Biochemist: What surface of the target, a tail assembly chaperone, does this antibody Fv cover?

The target is: MTSKNTPAAAEALGEIIPFAFEGKDFAVAPSSEWSFDAIEAYEEGRVLAFLREILDETSFKTLRAMKPKASVLGEFVGALQKAAGIAGN

The starting binder is: VH: QVQLVQSGAEVKKPGSSVKVSCKASGYTKILPRQSWVRQAPGQGLEYLGYIFPIRDSQNYNDKFKGRVTITADKSTSTAYMELSSLRSEDTAVYYCARDEDLSFKLNLEVWGQGTMVTVSS VL: DVVMTQSPLSLPVTLGQPASISCRSSQSLVDQLGYTVLYWFQQRPGQSPRRLIYKASNRDSGVPDRFSGSGSGTDFTLKISRVEAEDVGVYYCMQSIQLTVTFGQGTKLEIK

Backbone model:
Amino acid sequence: MTSKNTPAAAEALGEIIPFAFEGKDFAVAPSSEWSFDAIEAYEEGRVLAFLREILDETSFKTLRAMKPKASVLGEFVGALQKAAGIAGN
Amino acid sequence: QVQLVQSGAEVKKPGSSVKVSCKASGYTKILPRQSWVRQAPGQGLEYLGYIFPIRDSQNYNDKFKGRVTITADKSTSTAYMELSSLRSEDTAVYYCARDEDLSFKLNLEVWGQGTMVTVSS
Amino acid sequence: DVVMTQSPLSLPVTLGQPASISCRSSQSLVDQLGYTVLYWFQQRPGQSPRRLIYKASNRDSGVPDRFSGSGSGTDFTLKISRVEAEDVGVYYCMQSIQLTVTFGQGTKLEIK
């Protein structure tokens, strides 16, 4: 079942949030559904562990297949922030 | 937009404690880390520590470990910094600062107005 | 702790002229995402610090384009292309590659 709601509405309903990055489709769990393992990885700065926890399996495999350099991975995190409705620099 | 409003100035005697509050207004989806930084008169900035309210976890600068306690009350969106065993060299302006959401490293995006703490006999 | 060293510590500048502030770190500030976790803050007289530049070279919202940050690794520069009266204050660099963040000593910019 595909949600057609805005990111804010998907967040409120606890639904997967789709977004695009470099012409590919990704899905991230809303922040209300992030596990303690995800939040711990986030606080500890373990970026890849965090992304594996919050992206669906297909999305994480897509990201890995892109073989992103560190700078591209940083841009990906920025795109994820915007999709999840998290304002950031 | 997040704004941080701190409690008023304090005058304290050596050996006592001070507790400074920092109330956040405005909304964020992730509870970012909230840091405390101080500045003695005419001096530079010195980091004390942070709290990550969603995990209720803290990290302190080793220089202040044992004397500083940072806590948060999520229901009132207020963080607290308590410094004990005060000395005259603790006279400073104490700032709270908050990271932007989903930052992996501290980045101190938003600052409170500061709280002057004067330690004198 | 990472040592942050600023120069100069005092910077008198004529209005409309450029200013340049150097910051050096005792170790690389590049994180696992390839970001340089180096930040610049401005503290006007009697005010709280305000973040100007994040991740070495990005201006925060509302920061005039006369401010620019550059550098890599351990050597960084904040430039003001044309100093204005409102730019008076103390400028700090900060690193957050480690959990205990550290600041440079500050550079006091004055109009002269």

Structural biologist: A mostly helical face, with hydrophobic Trp34, Ile39, Tyr42, Val47 and Phe50 beside acidic Glu40 and Glu43, plus the C-terminal loop. Target residues have no prefix; H: and L: mark the binder's heavy and light chains, each numbered sequentially. All the complexes are computed models, so every binding outcome is a prediction rather than a measurement.

Biochemist: Does L:Gly34Ala outperform the starting sequence?

Structural biologist: Yes, it is predicted to. In CDR-L1, glycine only grazes Ala70, whereas alanine rests against Ala70 and Ser71, its methyl group probably filling a small gap. Elsewhere, H:Lys29 gains a salt bridge to Glu11. This variant becomes the parent sequence, the one we build on and compare against.

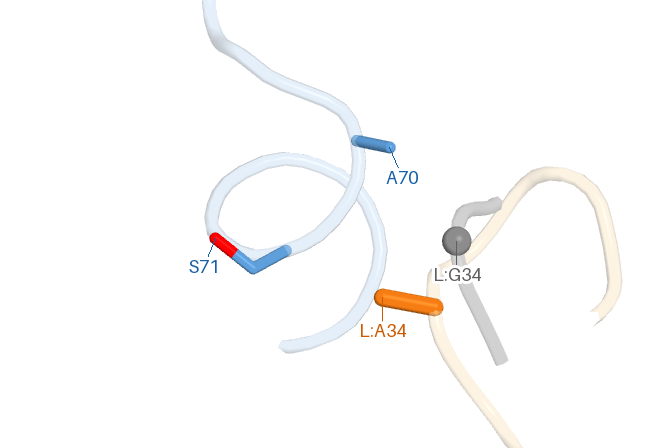
L:Gly34Ala beside Ala70 and Ser71, with the old side chain gray, the new one orange and target residues blue. Only one of the repeated predictions is pictured each time, with dashes for its possible hydrogen bonds; the text follows the consensus of the predictions, so the two can differ.

Biochemist: Characterise the outcome of H:Tyr50Trp.

Structural biologist: Greatly impaired binding is predicted. This CDR-H2 tyrosine hydrogen-bonds to Glu43, which tryptophan hardly reaches. The bulkier indole presumably cannot place its donor where the hydroxyl sits.

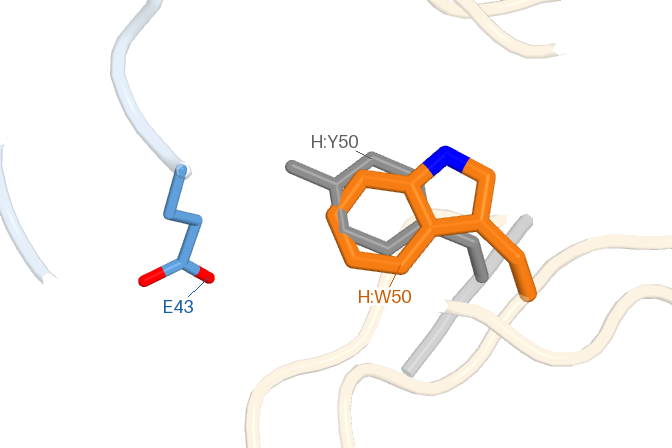
H:Tyr50Trp beside Glu43.

Biochemist: Would one anticipate H:Leu102Tyr with L:Gln32Ile binding less well than the parent sequence?

Structural biologist: Yes, far weaker binding is expected. In the parent, H:Leu102 of CDR-H3 lies against Trp34 and makes a backbone hydrogen bond to Gln81, while L:Gln32 of CDR-L1 bonds to the Gly45 backbone and touches Val47. The variant cannot be placed reliably, so its contacts are unknown, and neither substitution can be singled out.

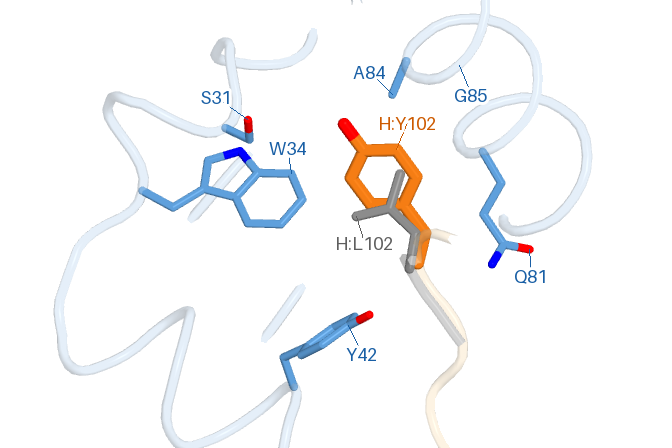
H:Leu102Tyr with Trp34, Tyr42 and Gln81.

Biochemist: If I drop H:Leu102Tyr with L:Tyr35Ser from the panel, do I miss a better binder?

Structural biologist: No, predicted binding declines. The new tyrosine keeps Trp34 and Gln81 and reaches Ser31 and Ala84. In CDR-L1, however, serine loses the packing and backbone hydrogen bond that L:Tyr35 makes with Gly74, probably because it is too short. The H:Arg55 salt bridge to Glu40 also goes. Either substitution could be responsible.

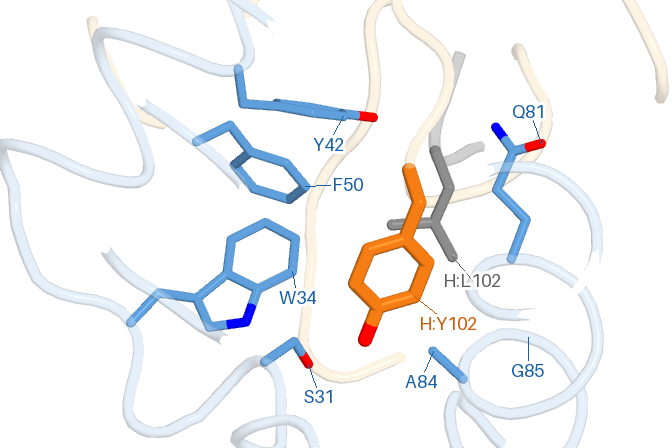
H:Leu102Tyr with Ser31, Trp34, Tyr42, Gln81 and Ala84.

Biochemist: Rate H:Ser57Lys with L:Leu33Tyr.

Structural biologist: Most likely very harmful, by the prediction. H:Ser57 in CDR-H2 hydrogen-bonds to Glu43, and L:Leu33 in CDR-L1 nestles among Val47, Leu73, Gly74 and Val77. Both replacements are larger and might crowd the interface, but there is no dependable model of the variant to show it.

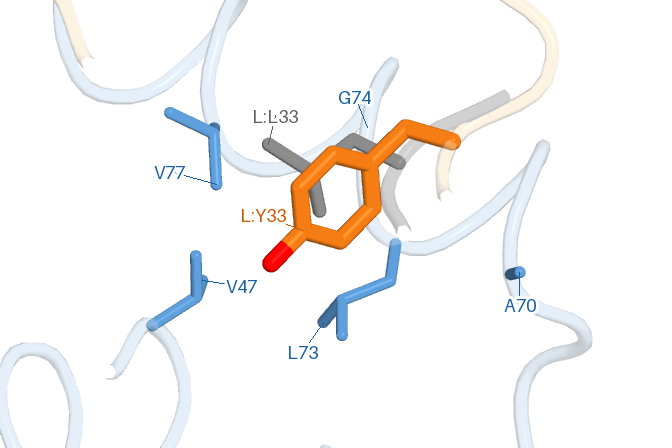
L:Leu33Tyr with Val47, Leu73, Gly74 and Val77.

Biochemist: What does H:Arg55Tyr with H:Ser57His do to affinity?

Structural biologist: It sharply reduces predicted affinity. H:Arg55 lies along Ile39 and forms salt bridges with Glu40 and Glu43, next to the serine's hydrogen bond. Two rings remove that charge and reshape CDR-H2, although the variant's placement is too uncertain to say which matters.

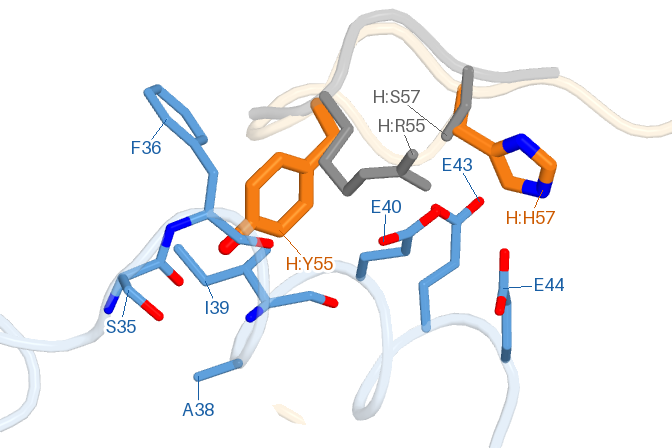
H:Arg55Tyr and H:Ser57His laid onto the parent's pose, near Phe36, Ile39, Glu40 and Glu43.

Biochemist: Does H:Arg55Leu with L:Leu99Lys outperform the parent sequence?

Structural biologist: Yes, it does in the prediction, and both substitutions carry forward. H:Leu55 gives up the salt bridges but fits against Phe36, Ile39, Glu40 and Glu43. In CDR-L3, L:Lys99 just reaches Glu43, where leucine has no lasting contact. H:Ile30 picks up Ser31, while H:Lys29 loses its bridge to Glu11 and H:Ser57 its bond to Glu43. Hydrophobic packing and a new positive charge near the acids may both help, but this step cannot separate them.

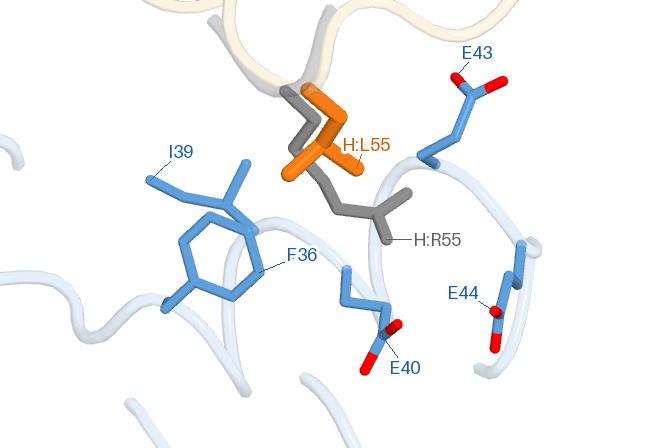
H:Arg55Leu with Phe36, Ile39, Glu40 and Glu43.

Biochemist: Characterise H:Ser103Ile with H:Glu109Leu.

Structural biologist: Predicted binding is essentially unchanged, so the parent stays. Both sit in CDR-H3. H:Ser103 bonds to Tyr42 through its backbone, which isoleucine also does. H:Glu109 only brushes Asn89, so leucine seems to forfeit little by losing it.

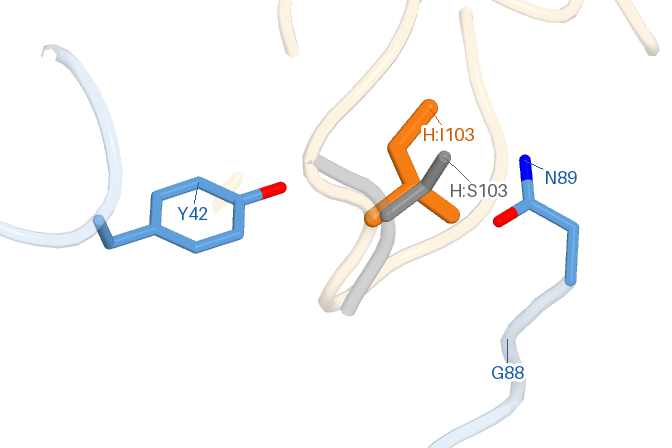
H:Ser103Ile with Tyr42, Gly88 and Asn89.

Biochemist: Would one anticipate weaker binding from H:Asp101Ile?

Structural biologist: Yes, weaker binding is expected. This CDR-H3 aspartate skims Tyr42, Ile86 and Ala87, while isoleucine settles against Ile86. Those contacts don't explain the decline.

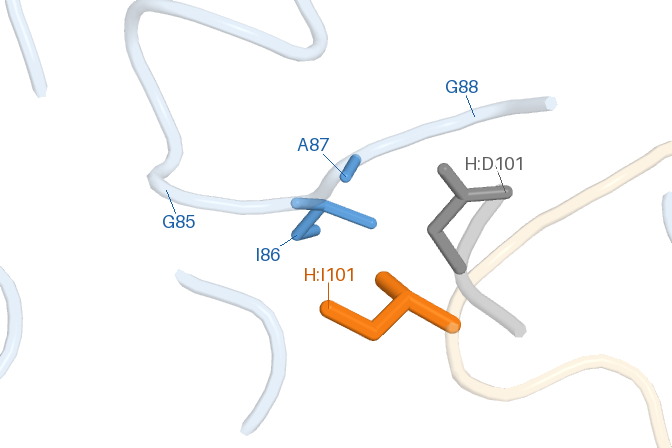
H:Asp101Ile with Gly85, Ile86, Ala87 and Gly88.

Biochemist: I'm tempted to drop H:Asp101Glu with L:Gln32Ile. Would I miss a better binder?

Structural biologist: No, computed binding falls steeply. Glutamate keeps the aspartate's faint contacts. Isoleucine, lacking an amide, loses the hydrogen bond to Gly45 and only grazes Val47 and Ala70. That suggests the light-chain substitution is costly, without isolating it.

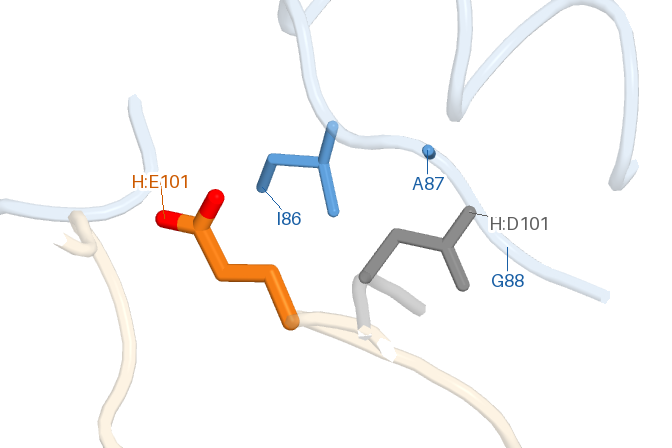
H:Asp101Glu with Ile86, Ala87 and Gly88.

Biochemist: Rate H:Leu31Phe with H:Phe104Tyr.

Structural biologist: The pair is predicted to be very harmful. H:Leu31 in CDR-H1 contacts Trp34 and Ile39, and H:Phe104 in CDR-H3 sits among Tyr42, Gly45, Val47 and Phe50. Extra bulk or a buried hydroxyl could be costly on these largely nonpolar patches, but without a reliable bound arrangement that remains conjecture.

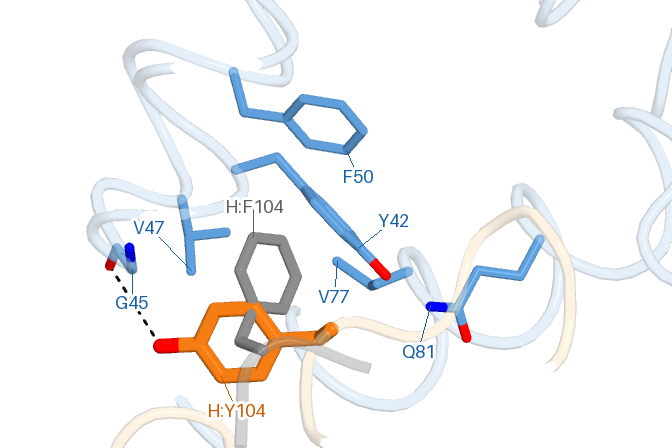
H:Phe104Tyr with Tyr42, Gly45, Val47 and Phe50.

Biochemist: What does H:Ser57Pro with L:Leu33Phe do to affinity?

Structural biologist: It greatly reduces modelled affinity. Proline meets Ile39 and Glu43, where serine now only brushes Glu43. Phenylalanine keeps Val47, Leu73 and Gly74 but loses Val77. The binder also shifts: H:Phe52 and H:Leu55 leave Glu43, and H:Ile30 leaves Trp34. New contacts, including H:Ile54 with Trp34 and H:Phe104 with Val77, apparently don't compensate. Either proline's rigidity or the aromatic bulk could cause the shift.

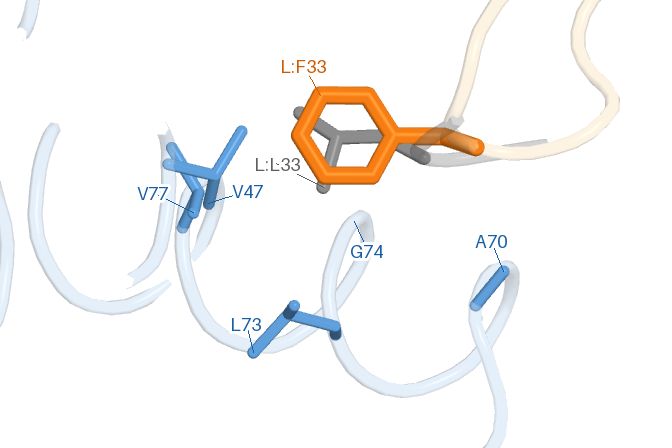
L:Leu33Phe with Val47, Leu73, Gly74 and Val77.

Biochemist: Does L:Gln32Leu outperform the parent sequence?

Structural biologist: No, it is predicted to underperform badly. Leucine loses both the Gly45 hydrogen bond and the Val47 packing, leaving a glancing contact with Ala70. This substitution comes alone, so it points to the glutamine's amide as important, consistent with both steps containing L:Gln32Ile.

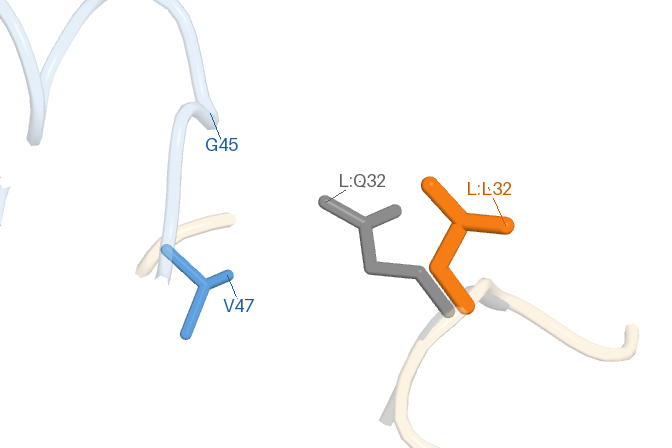
L:Gln32Leu with Gly45 and Val47.

Biochemist: Characterise the outcome of L:Lys99Gly.

Structural biologist: Severely impaired binding, as computed. Lysine's light touch on Glu43 disappears, and Glu43 trades its hydrogen bond with H:Tyr50 for one with H:Ser57. So faint a contact hardly explains so large a loss. The lysine may contribute longer-range attraction, or glycine may loosen CDR-L3.

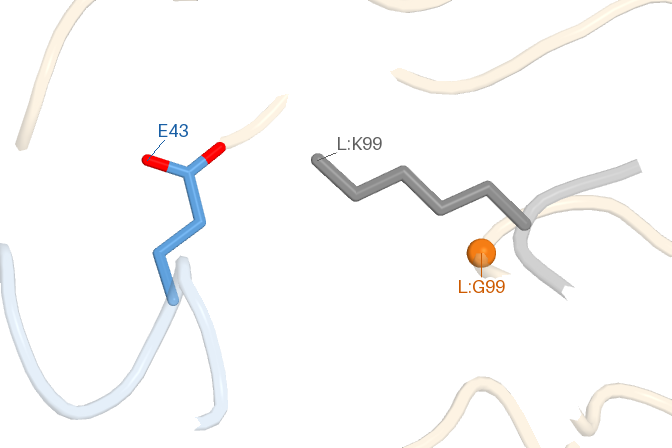
L:Lys99Gly beside Glu43.

Biochemist: Would one anticipate H:Arg33Lys binding less well?

Structural biologist: No, comparable binding is expected, and the parent keeps arginine. At this CDR-H1 position, both residues lean on Tyr42 and form a salt bridge with Glu43. Only arginine hydrogen-bonds to Tyr42, so charge and packing seem to matter more than that bond.

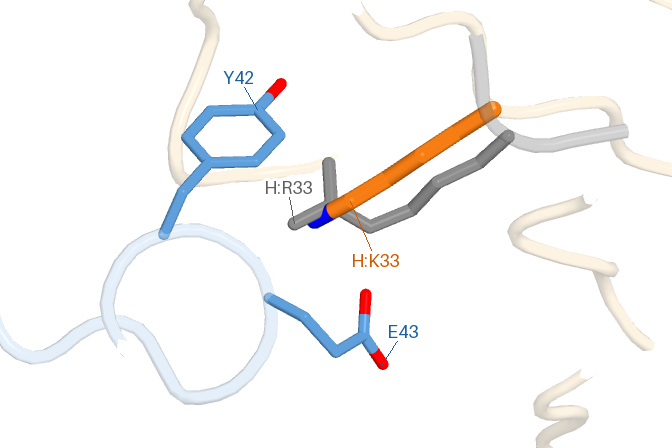
H:Arg33Lys with Tyr42 and Glu43.

Biochemist: Would dropping H:Lys29Trp mean missing a better binder?

Structural biologist: Yes, it is predicted to bind better, and it joins the parent sequence. This CDR-H1 lysine no longer has a stable partner, whereas tryptophan lies against Trp34, Tyr42 and Ile86. Covering those hydrophobic residues with a broad ring plausibly outweighs H:Ile30 losing touch with Trp34.

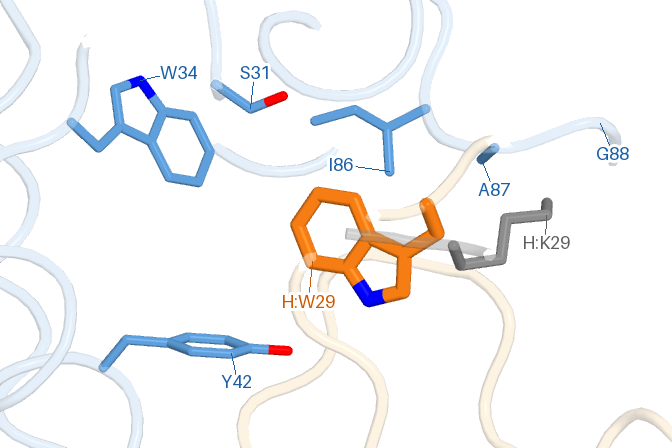
H:Lys29Trp with Trp34, Tyr42 and Ile86.

Biochemist: Rate H:Trp29Tyr with H:Leu102Val.

Structural biologist: Very harmful, going by the prediction. Tyrosine keeps Ile86 and bonds to the Gly85 backbone, but leaves Trp34 and Tyr42. Valine retains leucine's contacts with Trp34, Tyr42, Phe50 and Ile86 and the backbone bond to Gln81, yet no longer packs against Gln81. Both smaller residues probably cover the patch less fully, and their shares of the loss are unresolved.

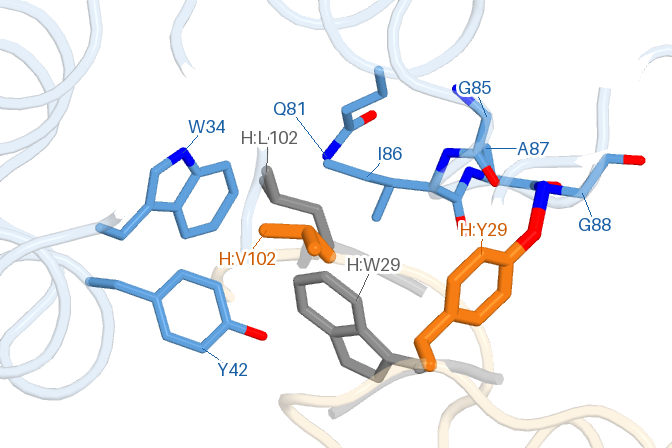
H:Trp29Tyr and H:Leu102Val with Trp34, Tyr42, Gln81, Gly85 and Ile86.

Biochemist: Which sequence comes out best overall?

Structural biologist: The one carrying L:Gly34Ala, H:Arg55Leu, L:Leu99Lys and H:Lys29Trp. It is predicted to bind far better than the start, with a confidently modelled interface.

Its sequence is: VH: QVQLVQSGAEVKKPGSSVKVSCKASGYTWILPRQSWVRQAPGQGLEYLGYIFPILDSQNYNDKFKGRVTITADKSTSTAYMELSSLRSEDTAVYYCARDEDLSFKLNLEVWGQGTMVTVSS VL: DVVMTQSPLSLPVTLGQPASISCRSSQSLVDQLAYTVLYWFQQRPGQSPRRLIYKASNRDSGVPDRFSGSGSGTDFTLKISRVEAEDVGVYYCMQSIQKTVTFGQGTKLEIK

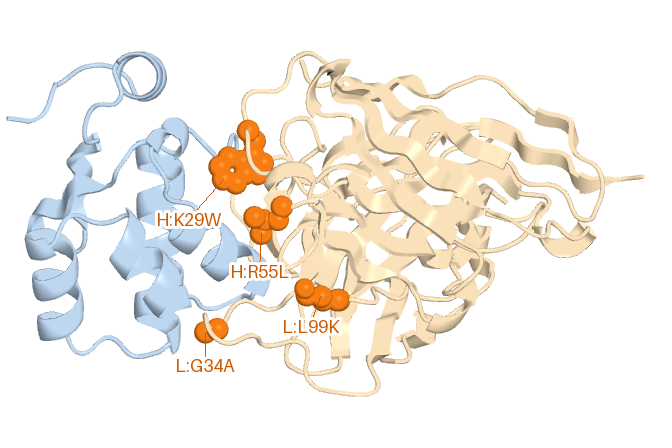
The whole final complex, with the target pale blue, the binder pale orange and side chains that differ from the start as orange spheres.

Biochemist: So what does this target want from a binder?

Structural biologist: The predictions favor closely fitted hydrophobic side chains: H:Trp29, H:Leu31 and H:Leu102 around Trp34 and Tyr42, H:Phe104 and L:Leu33 around Val47, and little L:Ala34 against Ala70 and Ser71. Near Glu43, they favor the hydroxyl of H:Tyr50, a positive charge from H:Arg33 or H:Lys33, and H:Leu55 together with L:Lys99, while H:Phe52 and H:Ile54 cover Ile39. L:Gln32 and L:Tyr35 supply hydrogen bonds to the target's backbone.

They argue against an aliphatic replacement for L:Gln32, and against H:Tyr50Trp, H:Asp101Ile and L:Lys99Gly. Aromatic replacements for the interface leucines also fare poorly, though that evidence comes only from paired substitutions. Added bulk is favored where an underused position can reach open hydrophobic surface while the key polar contacts stay in place.